# Substitutions in a minibinder against a putative D-alanine–poly(phosphoribitol) ligase subunit

Target, subunit 2 of a putative D-alanine–poly(phosphoribitol) ligase from Bacillota: MKDKVIEILMDLVPDFEYSDDVKLLDDGILDSFDIVNLVLEINEEFGVEIGVEDVSEENFETVDSICELIKEKLEY

Starting minibinder, 87 residues: SMVRELLLALTRIIKALLANDDAGKKKIVALVEKEGMDPHEVLDEIKKIAKEKGSKEGVEVVDFVMKNASDEAIKEHLRLMAAVLKQ

Predicted starting complex, target first:
Amino acid sequence: MKDKVIEILMDLVPDFEYSDDVKLLDDGILDSFDIVNLVLEINEEFGVEIGVEDVSEENFETVDSICELIKEKLEY
Amino acid sequence: SMVRELLLALTRIIKALLANDDAGKKKIVALVEKEGMDPHEVLDEIKKIAKEKGSKEGVEVVDFVMKNASDEAIKEHLRLMAAVLKQ
């Protein structure tokens, strides 16, 4: 899961080393428009339905938080 | 898939077209958030802005989205875009 999420992030914002310690929003790696496209890519790749109600700093700040959101959606 | 790529491109077009255009942002947000939102009405307004700004690519992306994406896929994408444009 994590490796695929990193692959998606590299497609959106290339030439960056994504690690567990990176704060995607606070460090300015992703802007808000990147979140829109990230949601689109994740939903198609994992077959989940992330929507506007799921968009928050808690959910999208790190690779780990994104993976936890995907796991929550996959449980249903 | 082609629809996914078109929606990714639509995001980038909207970002570029509305950069430093608060009036355009407010117009698009109002159209998305009104009761009975019509996704093609919203796309027509984006296309109008693209024409006014001379963005041939913007016009083409909007036309391809209208032709190839379902209304529901467009609505979901536009709701996310409106949330971002309000920032």

The site on the target was mostly helical. F33, V36, V39, L40 and V52 formed a nonpolar surface, accompanied by polar S32 and N37 and acidic D31, E41 and E44. The starting binder met this surface with helix 1 (R4, L7, L8, T11 and K15), helix 5 (L80, M81, V84 and L85) and the terminal Q87. All structures and binding effects described here were computed, and none was measured.

Each design added one substitution to the best design so far, and only improvements were carried forward.

## T11D

T11D was predicted to be a large regression from the starting design. In helix 1, T11 had rested against target F33, V36 and N37 and formed a hydrogen bond with N37. With aspartate there, the binder could not be placed reliably on the target. Losing the fit of threonine probably mattered, and a negative charge beside nonpolar side chains may have added to the cost.

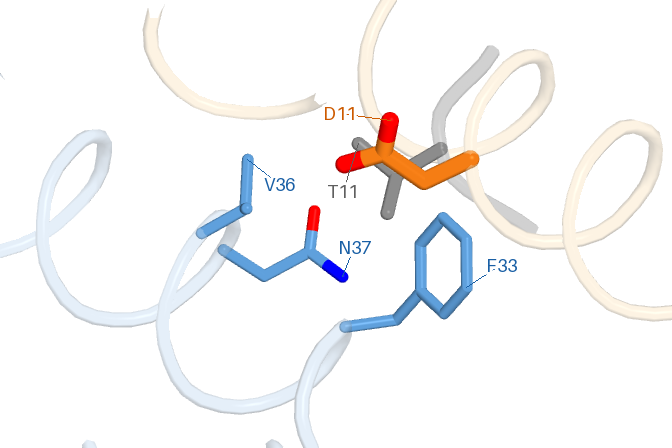
T11D beside target F33, V36 and N37, with the old side chain in gray, the new one in orange and target residues in blue. Dashes in these pictures mark polar contacts in a single prediction; the description keeps to bonds found in a majority of the models.

## V84A

Carrying V84A, the binder was predicted to attach more firmly, and this became the best design so far. V84, in helix 5, had contacted target S32, F33 and V36. Alanine kept S32 and F33, gave up V36 and gained a backbone hydrogen bond to S32, while binder Q87 lost its hydrogen bond to that serine. The smaller side chain may have let the helix settle closer to S32.

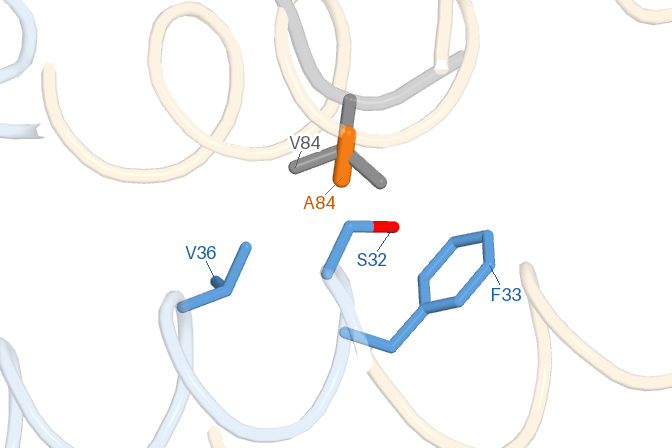
V84A with target S32, F33 and V36.

## L80N

When the binder took on L80N, its modelled engagement with the target was impaired. L80, in helix 5, had lain against target V36, V39 and V52, whereas asparagine reached only V36 and V52. Valine side chains offer an amide no hydrogen-bonding partner, so leucine was probably the better match for this cluster.

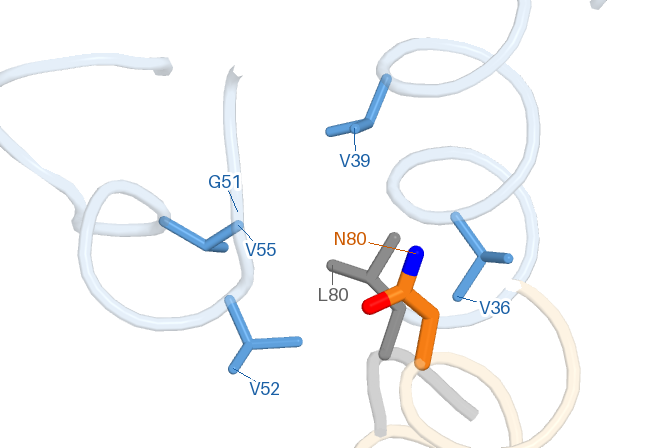
L80N among target V36, V39, V52 and V55.

## T11S

The T11S change seemed to hurt predicted binding greatly. Serine retained a hydroxyl that could in principle bond to target N37, yet no dependable binding arrangement emerged. It lacks only the methyl group of threonine, which suggested that the branched shape against target F33 and V36 mattered and that a hydroxyl alone was insufficient.

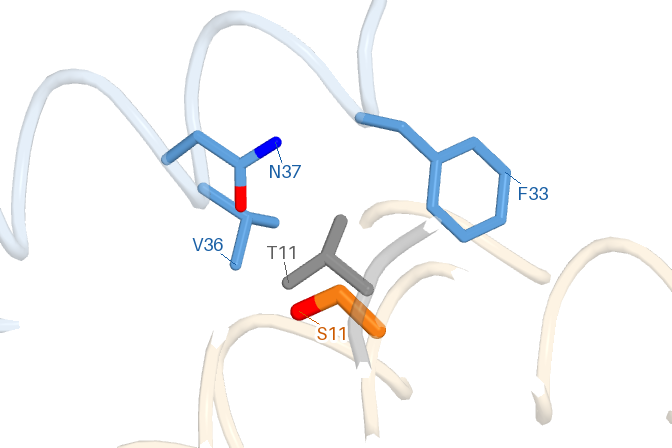
T11S with target F33, V36 and N37.

## T11K

In terms of predicted binding, T11K made the binder far inferior to the best design so far. The complex was too uncertain to assign contacts to the lysine. A long, charged side chain was presumably a poor replacement for compact threonine in the space bounded by target F33, V36 and N37.

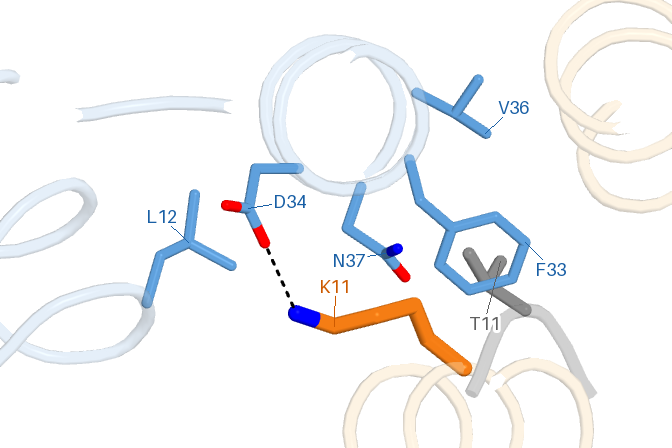
T11K near target F33, D34, V36 and N37.

## T11F

For T11F, the computed result was a large regression, with no well-defined placement on the target. Phenylalanine is nonpolar, like target F33 and V36, but it is much bulkier than threonine and has no hydroxyl to offer N37. Taken together, the aspartate, serine, lysine and phenylalanine designs suggested that this position depended on both the shape and the mixed polarity of threonine.

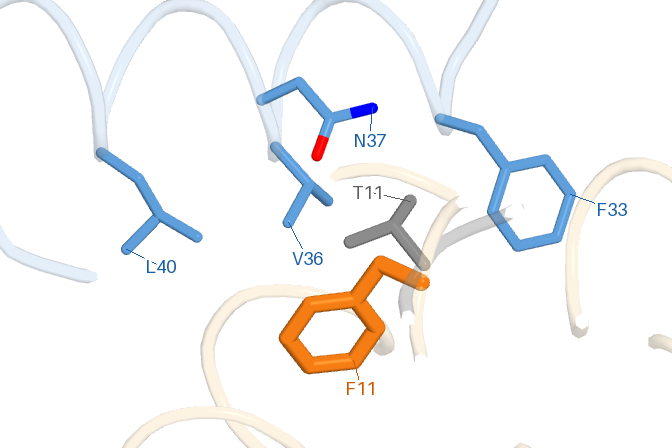
T11F with target F33, V36, N37 and L40.

## K15I

With K15I, the binder was expected to attach far less firmly. K15, in helix 1, had formed a salt bridge with target D31 while leaning against F33. Isoleucine could supply nonpolar surface but no charge, and the variant had no trustworthy position on the target. Loss of the pairing with D31 was a plausible cause.

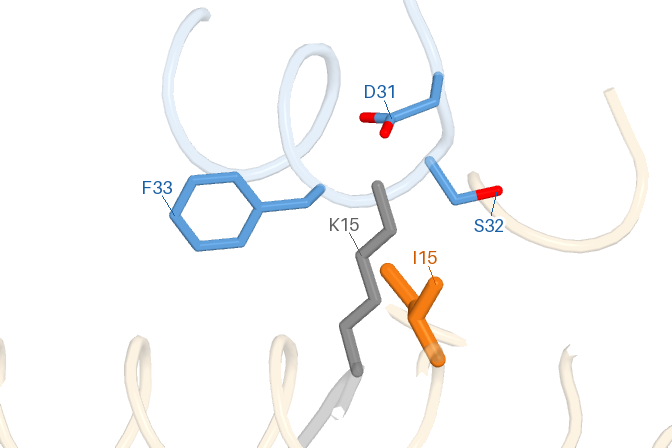
K15I beside target D31, S32 and F33.

## R4K

Once the binder took on R4K, its predicted engagement was enhanced, and the substitution joined V84A in the best design so far. Near the start of helix 1, R4 had formed salt bridges with target E41 and E44 and rested against L40 and E44. Lysine preserved these interactions and also lay against E41. Its slimmer charged end may have fitted this acidic patch more closely.

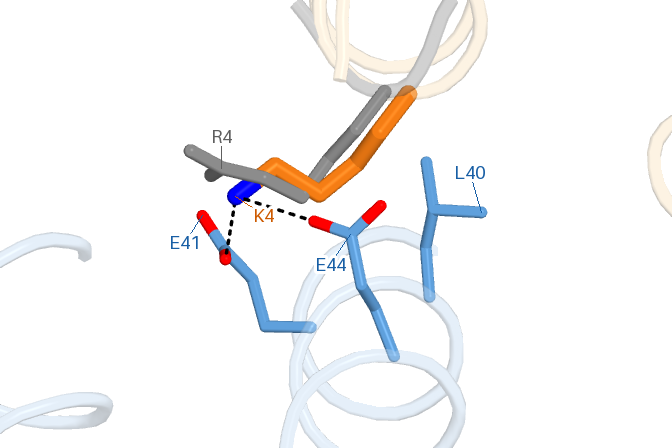
R4K with target L40, E41 and E44.

## L85W

The L85W change appeared to hurt modelled binding severely. L85, near the end of helix 5, had touched target F33, and the tryptophan variant yielded no reliable complex. Binder T11, K15, M81 and A84 also gathered around F33, so there may have been too little room for an indole ring.

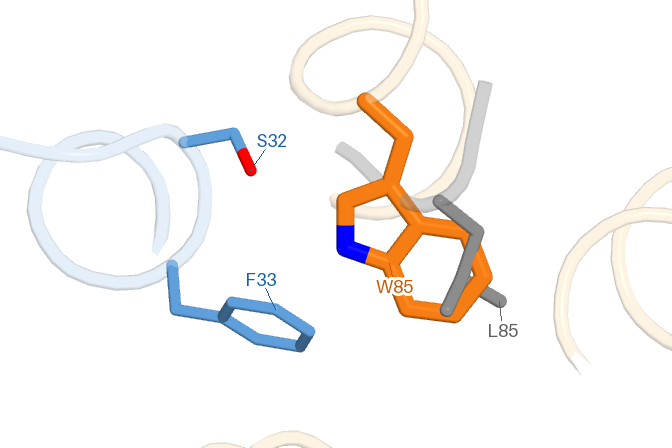
L85W next to target S32 and F33.

## L80Y

L80Y left the binder far inferior to the best design so far in predicted binding. Tyrosine kept the contacts of leucine with target V36, V39 and V52, added G51, and formed hydrogen bonds to the backbone of I50 and V52. Elsewhere, binder L8 gained a backbone hydrogen bond to target N37, and binder R79 lost contact with target V52.

These mostly added contacts did not explain the outcome. One possibility was that the larger ring disturbed the seating of helix 5.

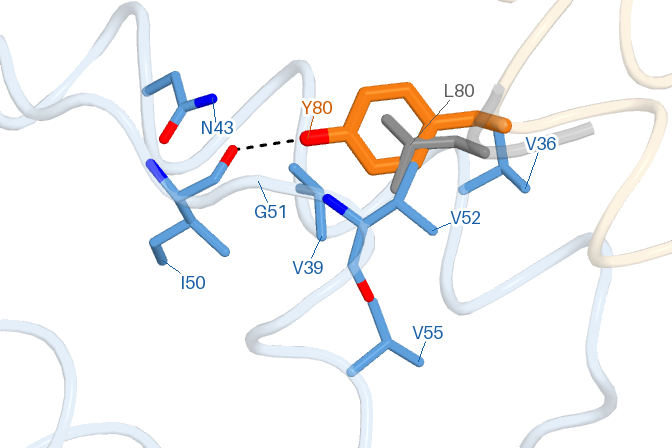
L80Y among target V36, V39, I50, G51 and V52.

## L8H

L8H registered as a predicted regression from the best design so far. L8, in helix 1, had lain across target N37, L40 and E41, and histidine kept those neighbors while adding a hydrogen bond to E41. However, binder E5 came close to the like-charged target E41, and binder R79 parted from target V52. These shifts, together with the loss of leucine's aliphatic surface, may have outweighed the new bond.

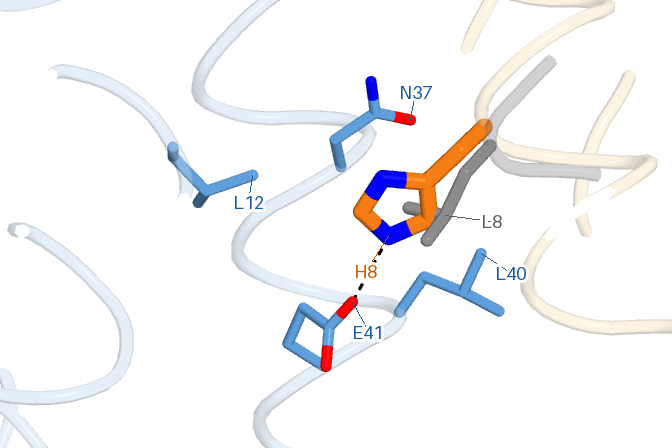
L8H with target L12, N37, L40 and E41.

## L80K

Carrying L80K, the binder was predicted to hold the target far less firmly. Leucine had fitted against target V36, V39 and V52, but the lysine variant could not be positioned with confidence. Burying a charge among these valines would probably be costly. As with asparagine and tyrosine, the result pointed to a preference for a medium-sized, wholly nonpolar side chain.

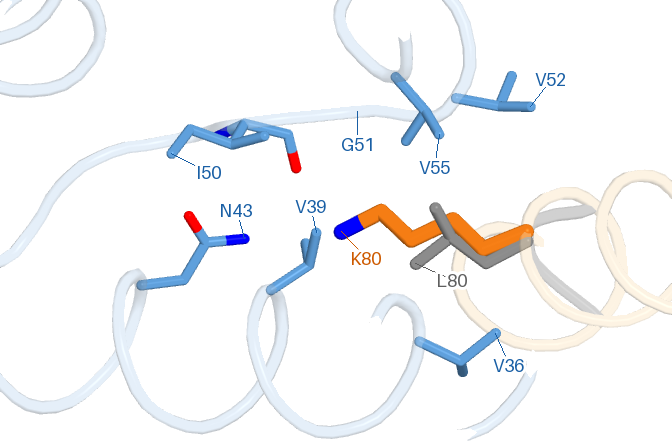
The L80K variant laid onto the earlier design's pose, near target V36, V39, V52 and V55.

## L8R

When the binder took on L8R, its computed engagement with the target was impaired. Arginine formed salt bridges with target D11 and E41 and stayed against N37 and E41, but lost the contact that leucine had made with target L40. Salt bridges near water often yield little net gain, and here they apparently did not compensate for the nonpolar fit of leucine.

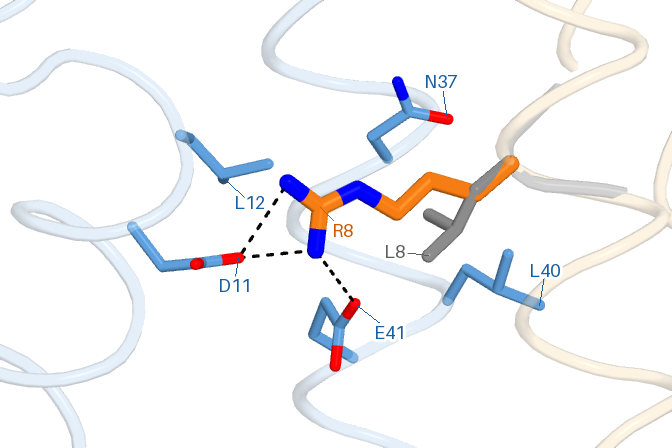
L8R with target D11, N37, L40 and E41.

## A84F

The A84F change seemed to do considerable harm to predicted binding. Phenylalanine kept the contact and backbone hydrogen bond with target S32, left F33, and reached I35, V36, V55 and F60. In helix 1, L8 gained a backbone hydrogen bond to target N37, I14 met target F33, and K15 added a salt bridge with target D34. Binder R79 lost contact with target V52.

The contacts alone did not account for so large a decline. Changes on both helices suggested that the ring had shifted the binder, in keeping with the earlier preference for alanine over valine.

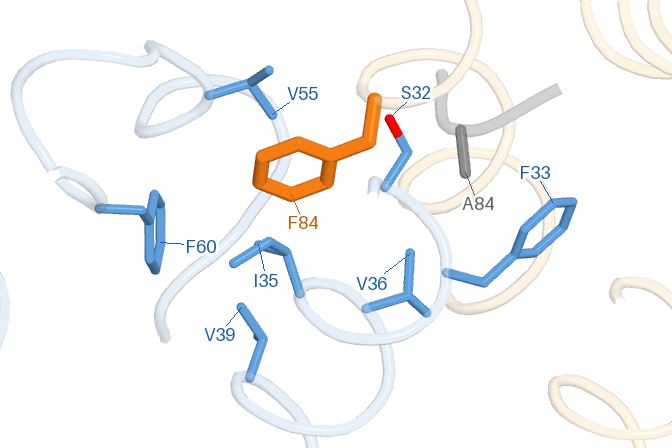
A84F among target S32, F33, I35, V36, V55 and F60.

## L8F

In terms of modelled binding, L8F made the binder inferior to the best design so far. Phenylalanine touched target N37, L40 and E41, as leucine had, but binder S1 lost its backbone hydrogen bond to target E44. The rigid ring may have displaced the start of helix 1. Because histidine and arginine also fell short, the shape of leucine seemed to matter alongside its nonpolar character.

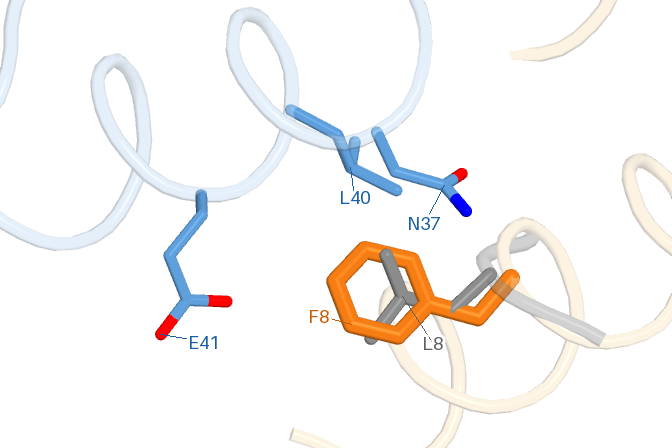
L8F with target N37, L40 and E41.

## L7Q

L7Q gave a large predicted improvement on the best design so far and was carried forward with R4K and V84A. L7, in helix 1, had rested against target L40, whereas glutamine only grazed N37 and L40. The neighboring binder residue, L8, regained a backbone hydrogen bond to target N37 that had been present in the starting design.

Glutamine may have allowed helix 1 to sit more favorably. However, the same bond had appeared with L80Y and A84F, which fared poorly, so the contacts did not fully explain the gain.

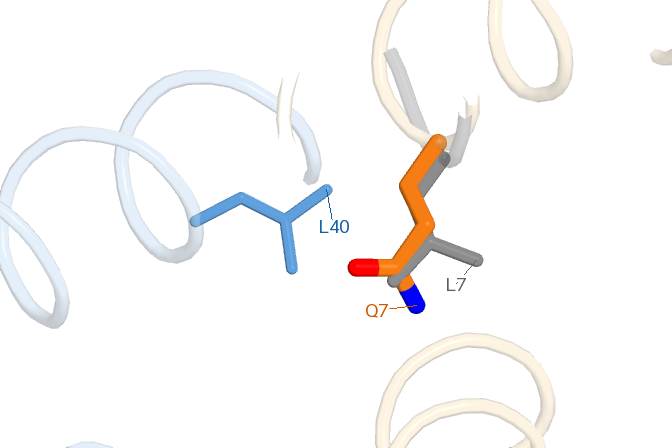
L7Q beside target L40.

## R12I

With R12I, the binder was expected to attach much less firmly, and the substitution was not kept. R12, in helix 1, had made only glancing contact with target L12 and N37, yet the isoleucine variant produced no credible complex. Such light contacts did not explain the effect. Removing a positive charge near an acidic target, or placing a β-branched residue in the helix, might have contributed.

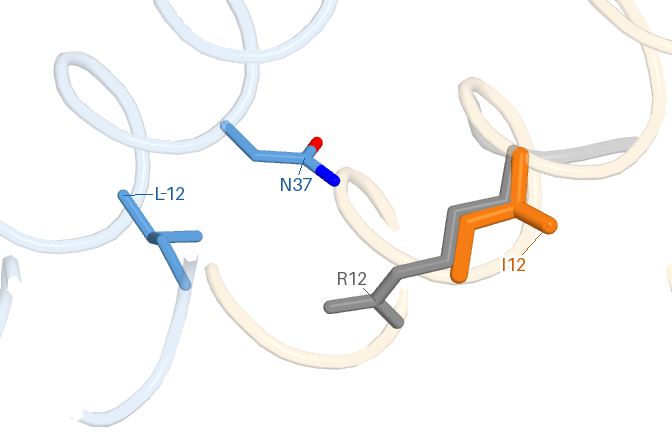
The R12I variant laid onto the earlier design's pose, near target L12 and N37.

## Final design

The best design overall combined R4K, L7Q and V84A. It was predicted to bind far better than the starting design, and its interface was modelled with confidence.

Final sequence: SMVKELQLALTRIIKALLANDDAGKKKIVALVEKEGMDPHEVLDEIKKIAKEKGSKEGVEVVDFVMKNASDEAIKEHLRLMAAALKQ

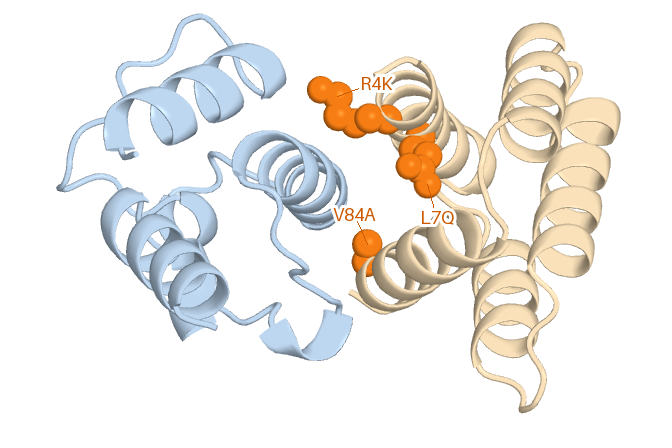
The whole final complex, with the target in pale blue, the binder in pale orange and the side chains changed by R4K, L7Q and V84A as orange spheres.

## What the predictions favored

The predictions favored closely fitting side chains over the target's nonpolar surface. On the binder, these were threonine at position 11 against target F33, V36 and N37, leucine at 8 across target N37, L40 and E41, and leucine at 80 on target V36, V39 and V52. Binder L85 and M81 helped cover target F33, although M81 was never varied. Position 84 did best with a small alanine beside target S32, and position 7 did better with a lightly engaged glutamine than with leucine.

Positive charges on the binder suited the acidic ends of the site, with K4 pairing with target E41 and E44, and K15 with target D31. Binder R12 was also preferred to isoleucine despite making little contact.

The predictions argued against replacing binder T11, exchanging K15 or R12 for isoleucine, placing polar or charged groups at positions 8 or 80, and introducing aromatic rings at 8, 80, 84 or 85. Extra contacts and hydrogen bonds were a poor guide on this target when they came at the expense of a compact, well-matched side chain.